The target was the ribonuclease P protein component from Candidatus Cloacimonadota.

Target sequence: MVRWITSHAEYTEFRNPDFYFRTANFYVPVLIRIGEAALGITNSRRIGNAVRRNLLKRRIKAWIHQNEGQIPDGFKLVLVSKSGAGQLSWQDLCNQLSTLCSMLQKRATS

Starting minibinder sequence: SEAEQRAIAKRLFNRYLARTIERTGREFSPSVIDLAYGLFVQVPLDGKEKDYEAAARDIILGYGDAEEEARRQ

This is the structural model for those sequences.
Amino acid sequence: MVRWITSHAEYTEFRNPDFYFRTANFYVPVLIRIGEAALGITNSRRIGNAVRRNLLKRRIKAWIHQNEGQIPDGFKLVLVSKSGAGQLSWQDLCNQLSTLCSMLQKRATS
Amino acid sequence: SEAEQRAIAKRLFNRYLARTIERTGREFSPSVIDLAYGLFVQVPLDGKEKDYEAAARDIILGYGDAEEEARRQ
């Protein structure tokens, strides 16, 4: 089960990330933390208007809901959108999120 | 050296933060600045200056918008 990061206090935990990943459209700071996986989403106003930003956030949440088994416990992470993320196709978004999950899984078994 | 690379990253970040403030007319809390700096310094310095300014700007604005959304709730 994946929990969503929404509070200011929890976001401030990321001031010193343990490591990060990068995909074509996201920077992903990661914290190693005992417990349920937690995920945050941030969007730059440069990726588009509110409609496009809300659509991207909604699509990420939908993918995560359908794919919770791919996300290992023990991490907190934030998806920080890069320029161009607002124009992502559904297929490209899914591919990047799958790649992110694969990278997290490899880190979890190290 | 690692200390020299950190000093360079800090100078670049402060430059890009100032430009972001100027371009948007926004002010950012110390919390947002700390978050953005912490992520920015993790991006490898590999000579692609245009990518670094865009990276800093996207990170700063992303965390700024997240803080504003959290405060609305």
């Amino acid at each position: 089960m994946v929990r969503w990061i929404t509070s200011h206090a929890e976001y401030t935990e990321f001031r010193n990330p343990d490591f990060y990943f990068r995909t074509a459209n996201f920077y992903v700071p990661v914290l190693i933390r005992i417990g349920e996986a937690a995920l945050g989403i941030t969007n730059s106003r440069r990726i588009g208007n509110a409609v496009r930003r809300n659509l991207l956030k909604r699509r990420i949440k939908a993918w995560i809901h359908q794919n919770e088994g791919q996300i290992p416990d023990g991490f907190k992470l934030v998806l920080v959108s890069k320029s161009g993320a607002g124009q992502l196709s559904w297929q490209d978004l899914c591919n990047q999120l799958s790649t992110l999950c694969s990278m997290l899984q490899k880190r979890a078994t190290s | 050296s690692e200390a020299e690379q950190r000093a360079i990253a800090k100078r670049l970040f402060n430059r890009y933060l100032a430009r972001t403030i100027e371009r948007t007319g926004r002010e950012f809390s110390p919390s947002v600045i700390d978050l953005a700096y912490g992520l920015f310094v993790q991006v490898p310095l590999d000579g692609k200056e245009k990518d670094y300014e865009a990276a800093a700007r996207d990170i700063i604005l992303g965390y700024g918008d997240a803080e504003e959304e959290a405060r609305r709730q």

All structures and outcomes described here were predicted by a model, and none was measured in an experiment.

## Trial 1: Q42→A

What Q42→A did to predicted binding, relative to the starting design, was improve it. In the binder's helix 2, Q42 had hydrogen-bonded to the backbone of target P17 and rested against target Y20. Alanine kept only the ring contact, while binder D46 gained a salt bridge to target R22. A compact side chain apparently served better than the hydrogen bond. This variant became the template, the design on which further substitutions were made.

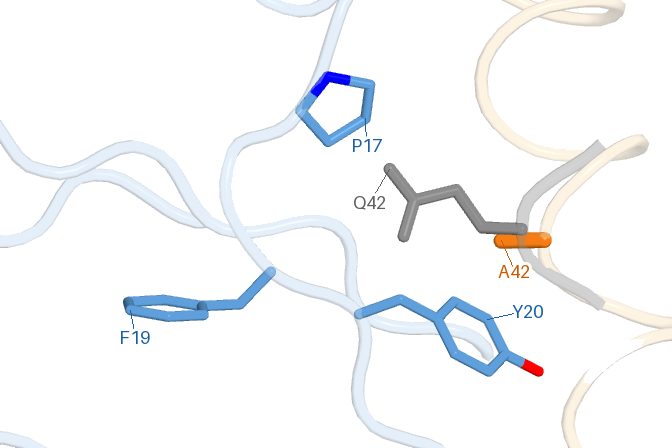
Q42→A beside target P17, F19 and Y20, with the old side chain gray, the new one orange and target residues blue. In every panel, a dashed line is a polar contact in that particular model; the text follows the consensus of the predictions, so the two can differ.

## Trial 2: V43→F

With V43→F, predicted binding deteriorated sharply versus the template. Phenylalanine met target Y20 and Y27 just as valine had, but binder L39, a turn away in helix 2, lost touch with target Y20 and V80. The larger side chain may have propped its neighbor off the surface.

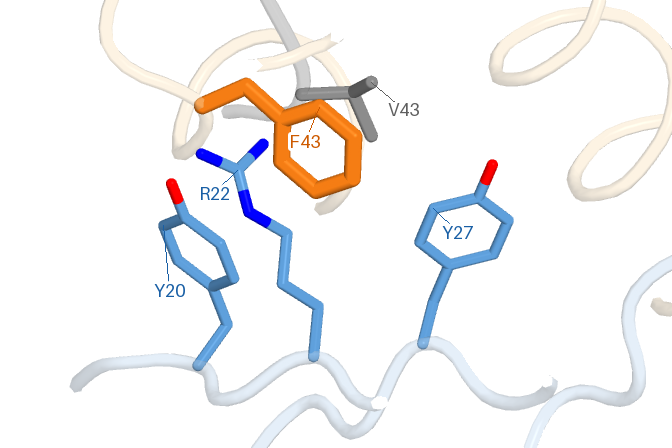
V43→F with target Y20, R22 and Y27.

## Trial 3: A70→S

The outcome of A70→S was no real change in computed binding. Alanine, late in helix 3, had sat against target H8. Serine only grazed target T6 and H8, while binder Y63 reached target V80. Either small residue seemed acceptable, and the template kept alanine.

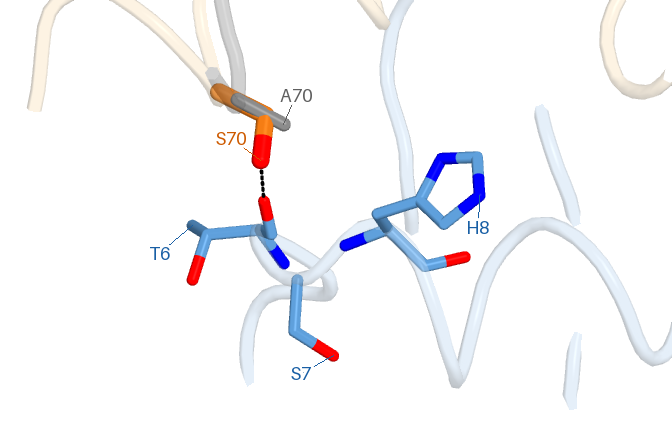
A70→S near target T6, S7 and H8.

## Trial 4: L35→T

Set against the template, L35→T proved superior in predicted binding. Leucine in helix 2 had lain against target Y11, T12 and F14, whereas threonine met F14 and R15. Binder D34 lost its salt bridge to target R15, but binder Y63 settled against target Y11 and V80, suggesting that the shorter side chain let helix 3 seat better. T35 was carried forward.

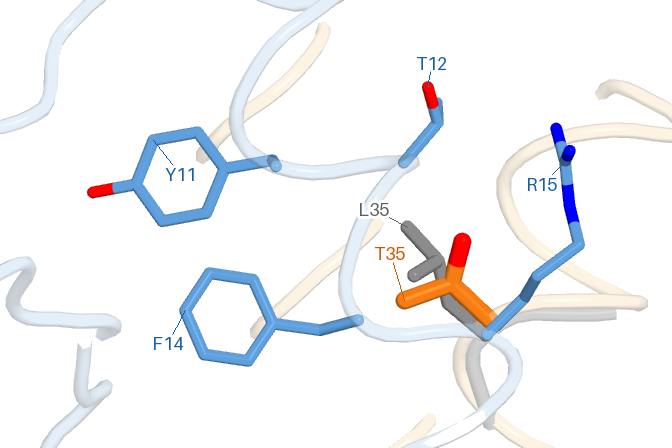
L35→T among target Y11, T12, F14 and R15.

## Trial 5: A54→D

A54→D greatly reduced modelled binding relative to the template. Alanine in helix 3 had made no lasting target contact, and aspartate merely brushed target R46 without forming a salt bridge. Binder L39 parted from target Y27 and V80, and binder D46 lost a hydrogen bond to target Y20. The added charge may have disturbed the fit while earning little itself.

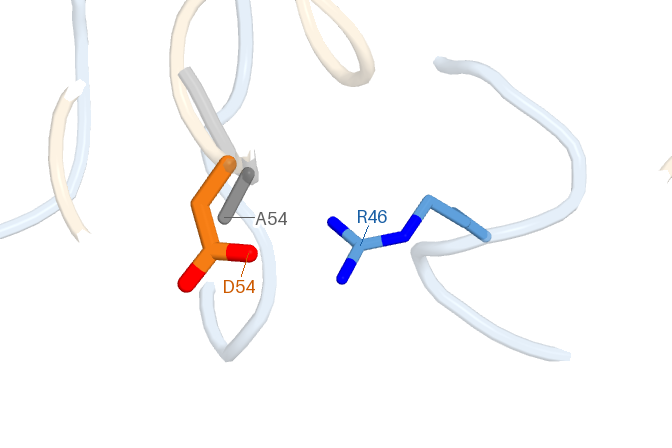
A54→D near target R46.

## Trial 6: G38→L

With G38→L, predicted binding fell far below the template's. Glycine in helix 2 had lightly touched target R15 and P17, and the leucine variant could not be placed reliably on the target. The helix probably passed too close to the surface here to accommodate a large side chain.

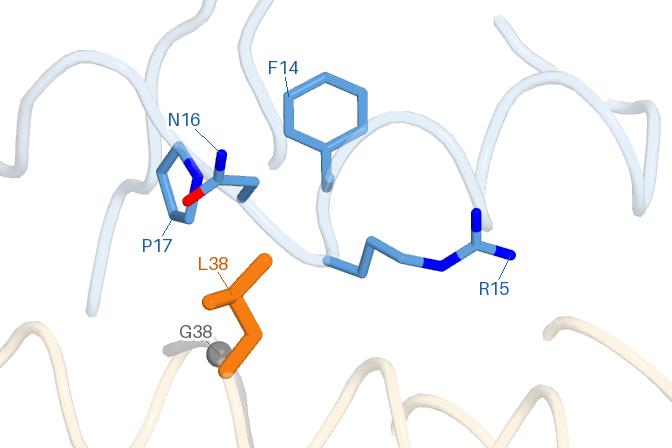
G38→L laid onto the template's pose, with target F14, R15, N16 and P17.

## Trial 7: T35→H

The outcome of T35→H was a large loss of predicted binding. Threonine had fitted against target F14 and R15, but histidine yielded no dependable bound arrangement. As threonine had also outperformed leucine, limited space was a plausible explanation.

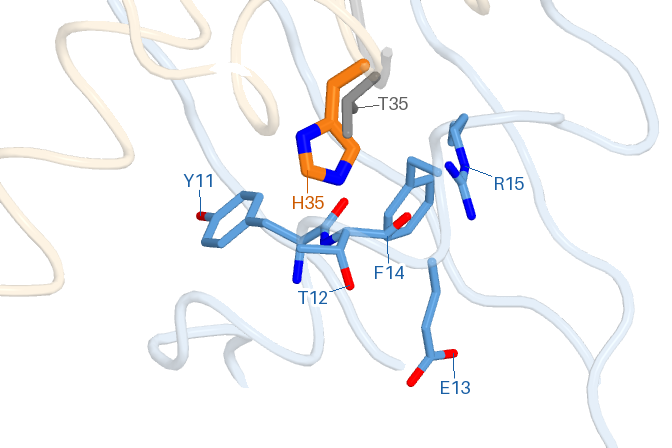
T35→H with target Y11 through R15.

## Trial 8: R26→E and E49→N

Compared with the template, the variant carrying R26→E and E49→N was far inferior in computed binding. Both positions lay in binder loops. E26 replaced a like-charge encounter with target R45 by a salt bridge, whereas N49 gave up a salt bridge to target R22 and a hydrogen bond to target Y27. Binder T35 and L39 also lost nonpolar contacts. Losing the E49 anchor may have outweighed the new charge pair, but neither substitution was tested alone.

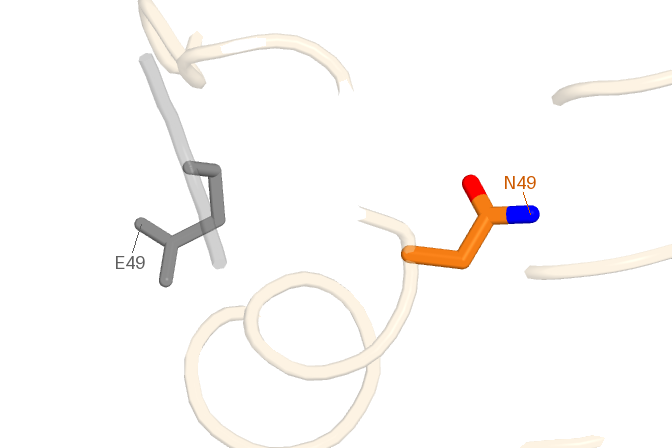
E49→N with the old binder laid onto the new pose and no target residue close enough to draw.

## Trial 9: A70→H

What A70→H did to predicted binding was reduce it severely. Histidine touched target S7 and H8, as alanine had, yet binder T35 left target F14 and binder L39 left target Y27 and V80. Since serine had been tolerated, bulk was the likelier problem, perhaps shifting the whole binder.

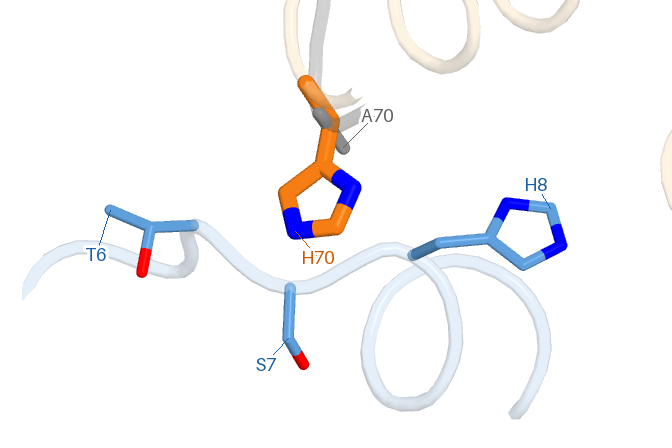
A70→H beside target T6, S7 and H8.

## Trial 10: R57→L and E67→F

With R57→L and E67→F together in helix 3, predicted binding improved over the template. Leucine preserved the contact with target R46 while removing a positive charge beside it. Phenylalanine exchanged a hydrogen bond to target H8 for broader packing across target H8, Y11 and T12. Relief of repulsion and added burial could each have helped, despite lost polar contacts to target R45 and S83, but their shares were not separated. Both substitutions entered the template.

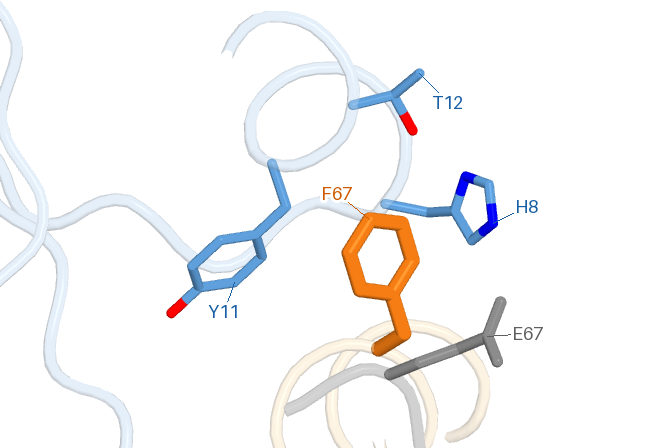
E67→F against target H8, Y11 and T12.

## Trial 11: A55→V

The outcome of A55→V was a steep loss of modelled binding. The alanine methyl in helix 3 had rested on target Y27, and with valine no trustworthy complex emerged. A branched side chain was probably too wide there, and valine also suits helices less well.

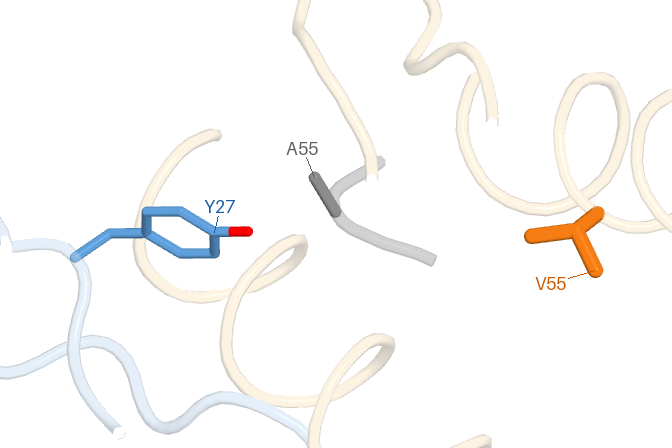
A55→V laid onto the template's pose beside target Y27.

## Trial 12: D58→E and Q73→H

Set against the template, D58→E with Q73→H was far inferior in predicted binding. D58 in helix 3 had formed a salt bridge with target R46, nestled against target K82 and S83, and hydrogen-bonded to the S83 backbone. The terminal Q73 had only skimmed target T6. The variant's placement was uncertain. Lengthening the closely fitted aspartate seemed the likelier cause, although the pairing left this unproven.

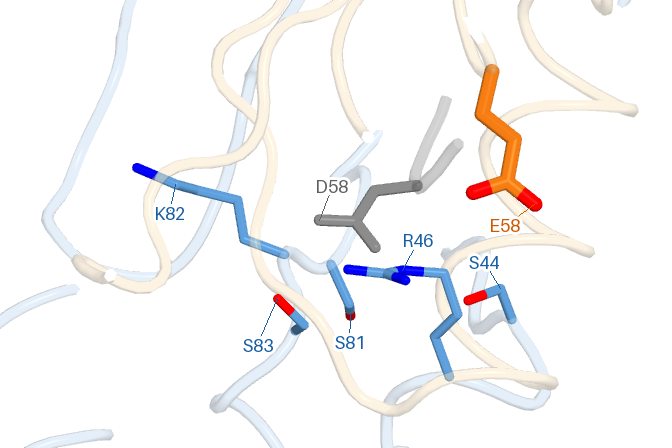
D58→E laid onto the template's pose near target R46, K82 and S83.

## Trial 13: V43→W

V43→W strongly reduced computed binding relative to the template. Valine had bridged target Y20 and Y27, but tryptophan held only Y27. Although helix 2 found some new contacts, binder L39 again lost target Y20 and V80. The parallel with phenylalanine suggested that aromatic rings were too large here.

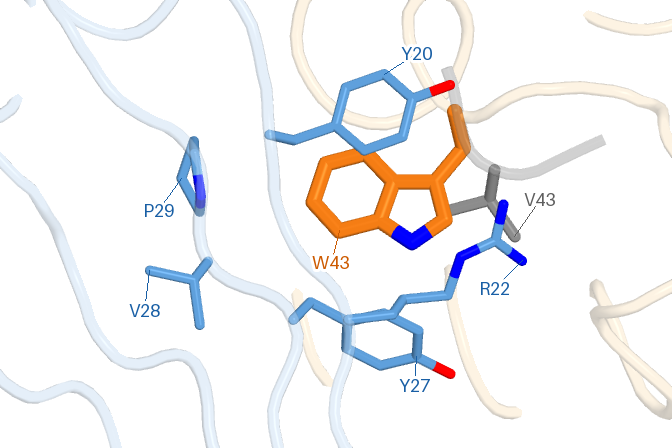
V43→W with target Y20, R22, Y27 and P29.

## Trial 14: S31→A

With S31→A, predicted binding deteriorated greatly. Serine in helix 2 had made only glancing contact with target H8 and T12, yet the variant had no reliable bound position. Its hydroxyl had bonded to target H8 in the starting design, but the template's contacts did not explain so large an effect.

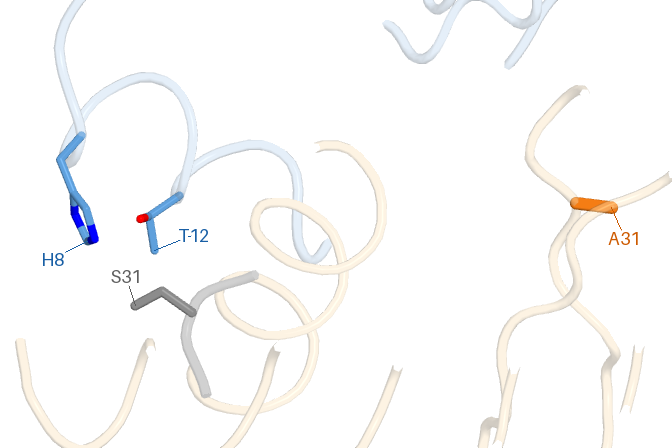
S31→A laid onto the template's pose near target H8 and T12.

## Trial 15: S31→N and T35→Y

The outcome of S31→N with T35→Y was a large loss of predicted binding. Serine had skirted target H8 and T12, and threonine had leaned on target F14. With both enlarged, the binder could not be positioned with confidence. Crowding along helix 2 was plausible, though this trial could not assign it to either substitution.

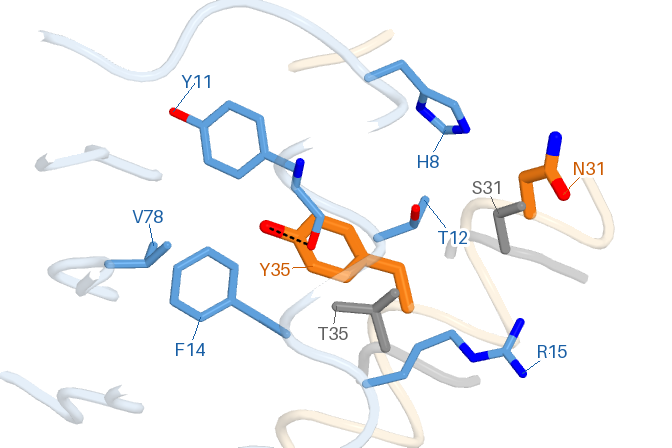
S31→N and T35→Y with target H8, Y11, T12, F14 and R15.

## Trial 16: G38→V

Beside the template, G38→V was far inferior in modelled binding. Valine pressed against target R15, where glycine had scarcely touched R15 and P17. Taken with the leucine result, this suggested that a side chain here obstructed the helix's approach, even when it made a contact of its own.

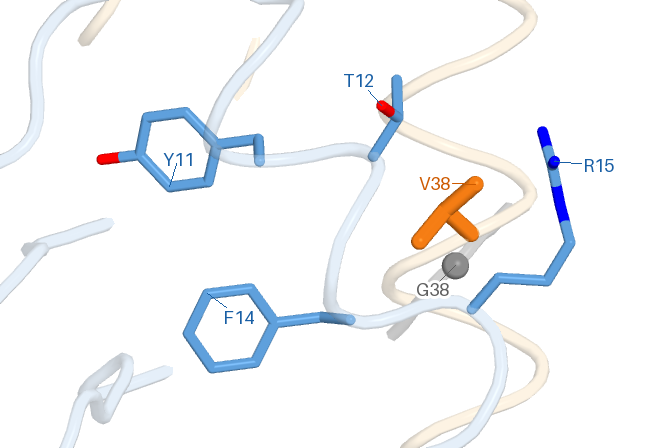
G38→V with the old binder laid onto the new pose, near target Y11, T12, F14 and R15.

## Trial 17: F67→N

What F67→N did to predicted binding was lower it greatly. Asparagine touched and hydrogen-bonded to target H8 but abandoned target Y11 and T12. A further hydrogen bond from binder S31 to target H8 did not compensate. Because binder L57 remained, this result supported a contribution from the phenyl ring itself.

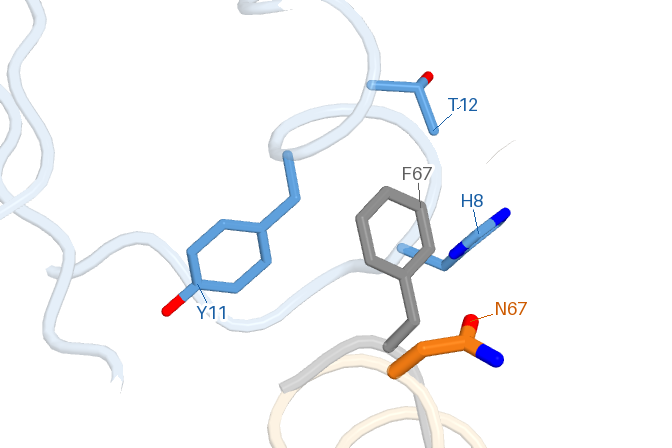
F67→N beside target H8, Y11 and T12.

## Trial 18: T35→Y

With T35→Y alone, predicted binding dropped far below the template's. Threonine had contacted target F14, whereas tyrosine gave no credible bound arrangement. Tyrosine was therefore damaging even without S31→N, consistent with a site too tight for a ring.

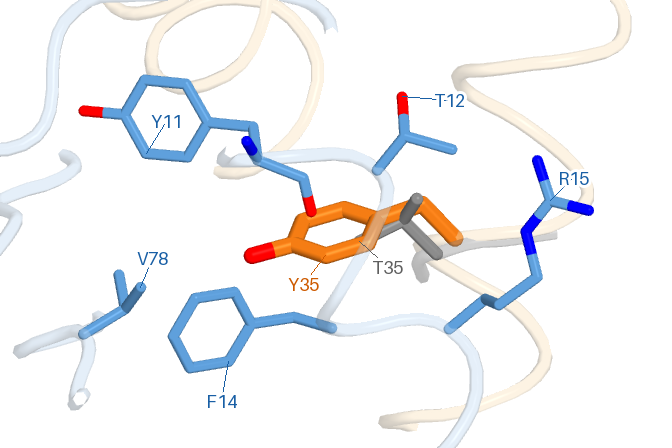
T35→Y laid onto the template's pose among target Y11, T12, F14, R15 and V78.

## The final design and what the predictions favored

The best design was the template from trial 10, carrying L35→T, Q42→A, R57→L and E67→F. Its predicted binding was far better than that of the starting design.

Final sequence: SEAEQRAIAKRLFNRYLARTIERTGREFSPSVIDTAYGLFVAVPLDGKEKDYEAAALDIILGYGDAFEEARRQ

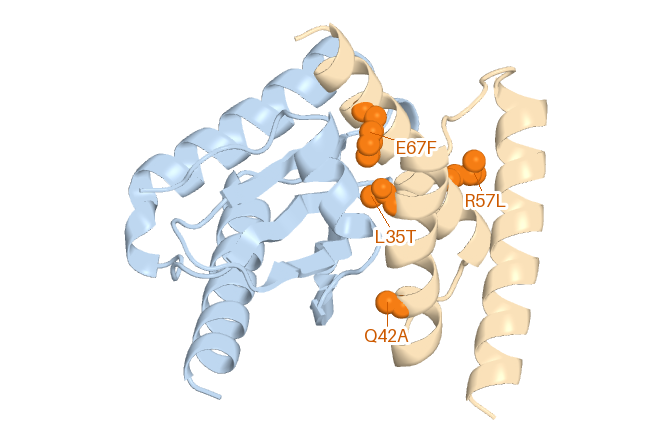
The final complex, with the target pale blue, the binder pale orange and side chains that differ from the start as orange spheres.

Along the binder's helix 2, the predictions favored a close fit of modest side chains: threonine at 35 against target F14, glycine at 38, alanine at 42 against target Y20, and valine at 43 against target Y20 and Y27. Binder L39, never itself varied, spanned target Y20, Y27, P29 and V80, and it lost contacts in several poorer variants. Serine was preferred at 31, for unclear reasons.

In helix 3, they favored alanine at 55 against target Y27, a small residue at 70, and an aromatic ring at 67 across target H8, Y11 and T12. Leucine at 57, aspartate at 58 and the loop glutamate at 49 suited the nearby target arginines, although that evidence came only from paired substitutions.

The predictions disfavored added bulk at binder positions 35, 38, 43, 55 and 70, aspartate at 54, and a small polar replacement for the ring at 67. A new hydrogen bond or salt bridge was not enough to rescue variants that lost the main nonpolar packing.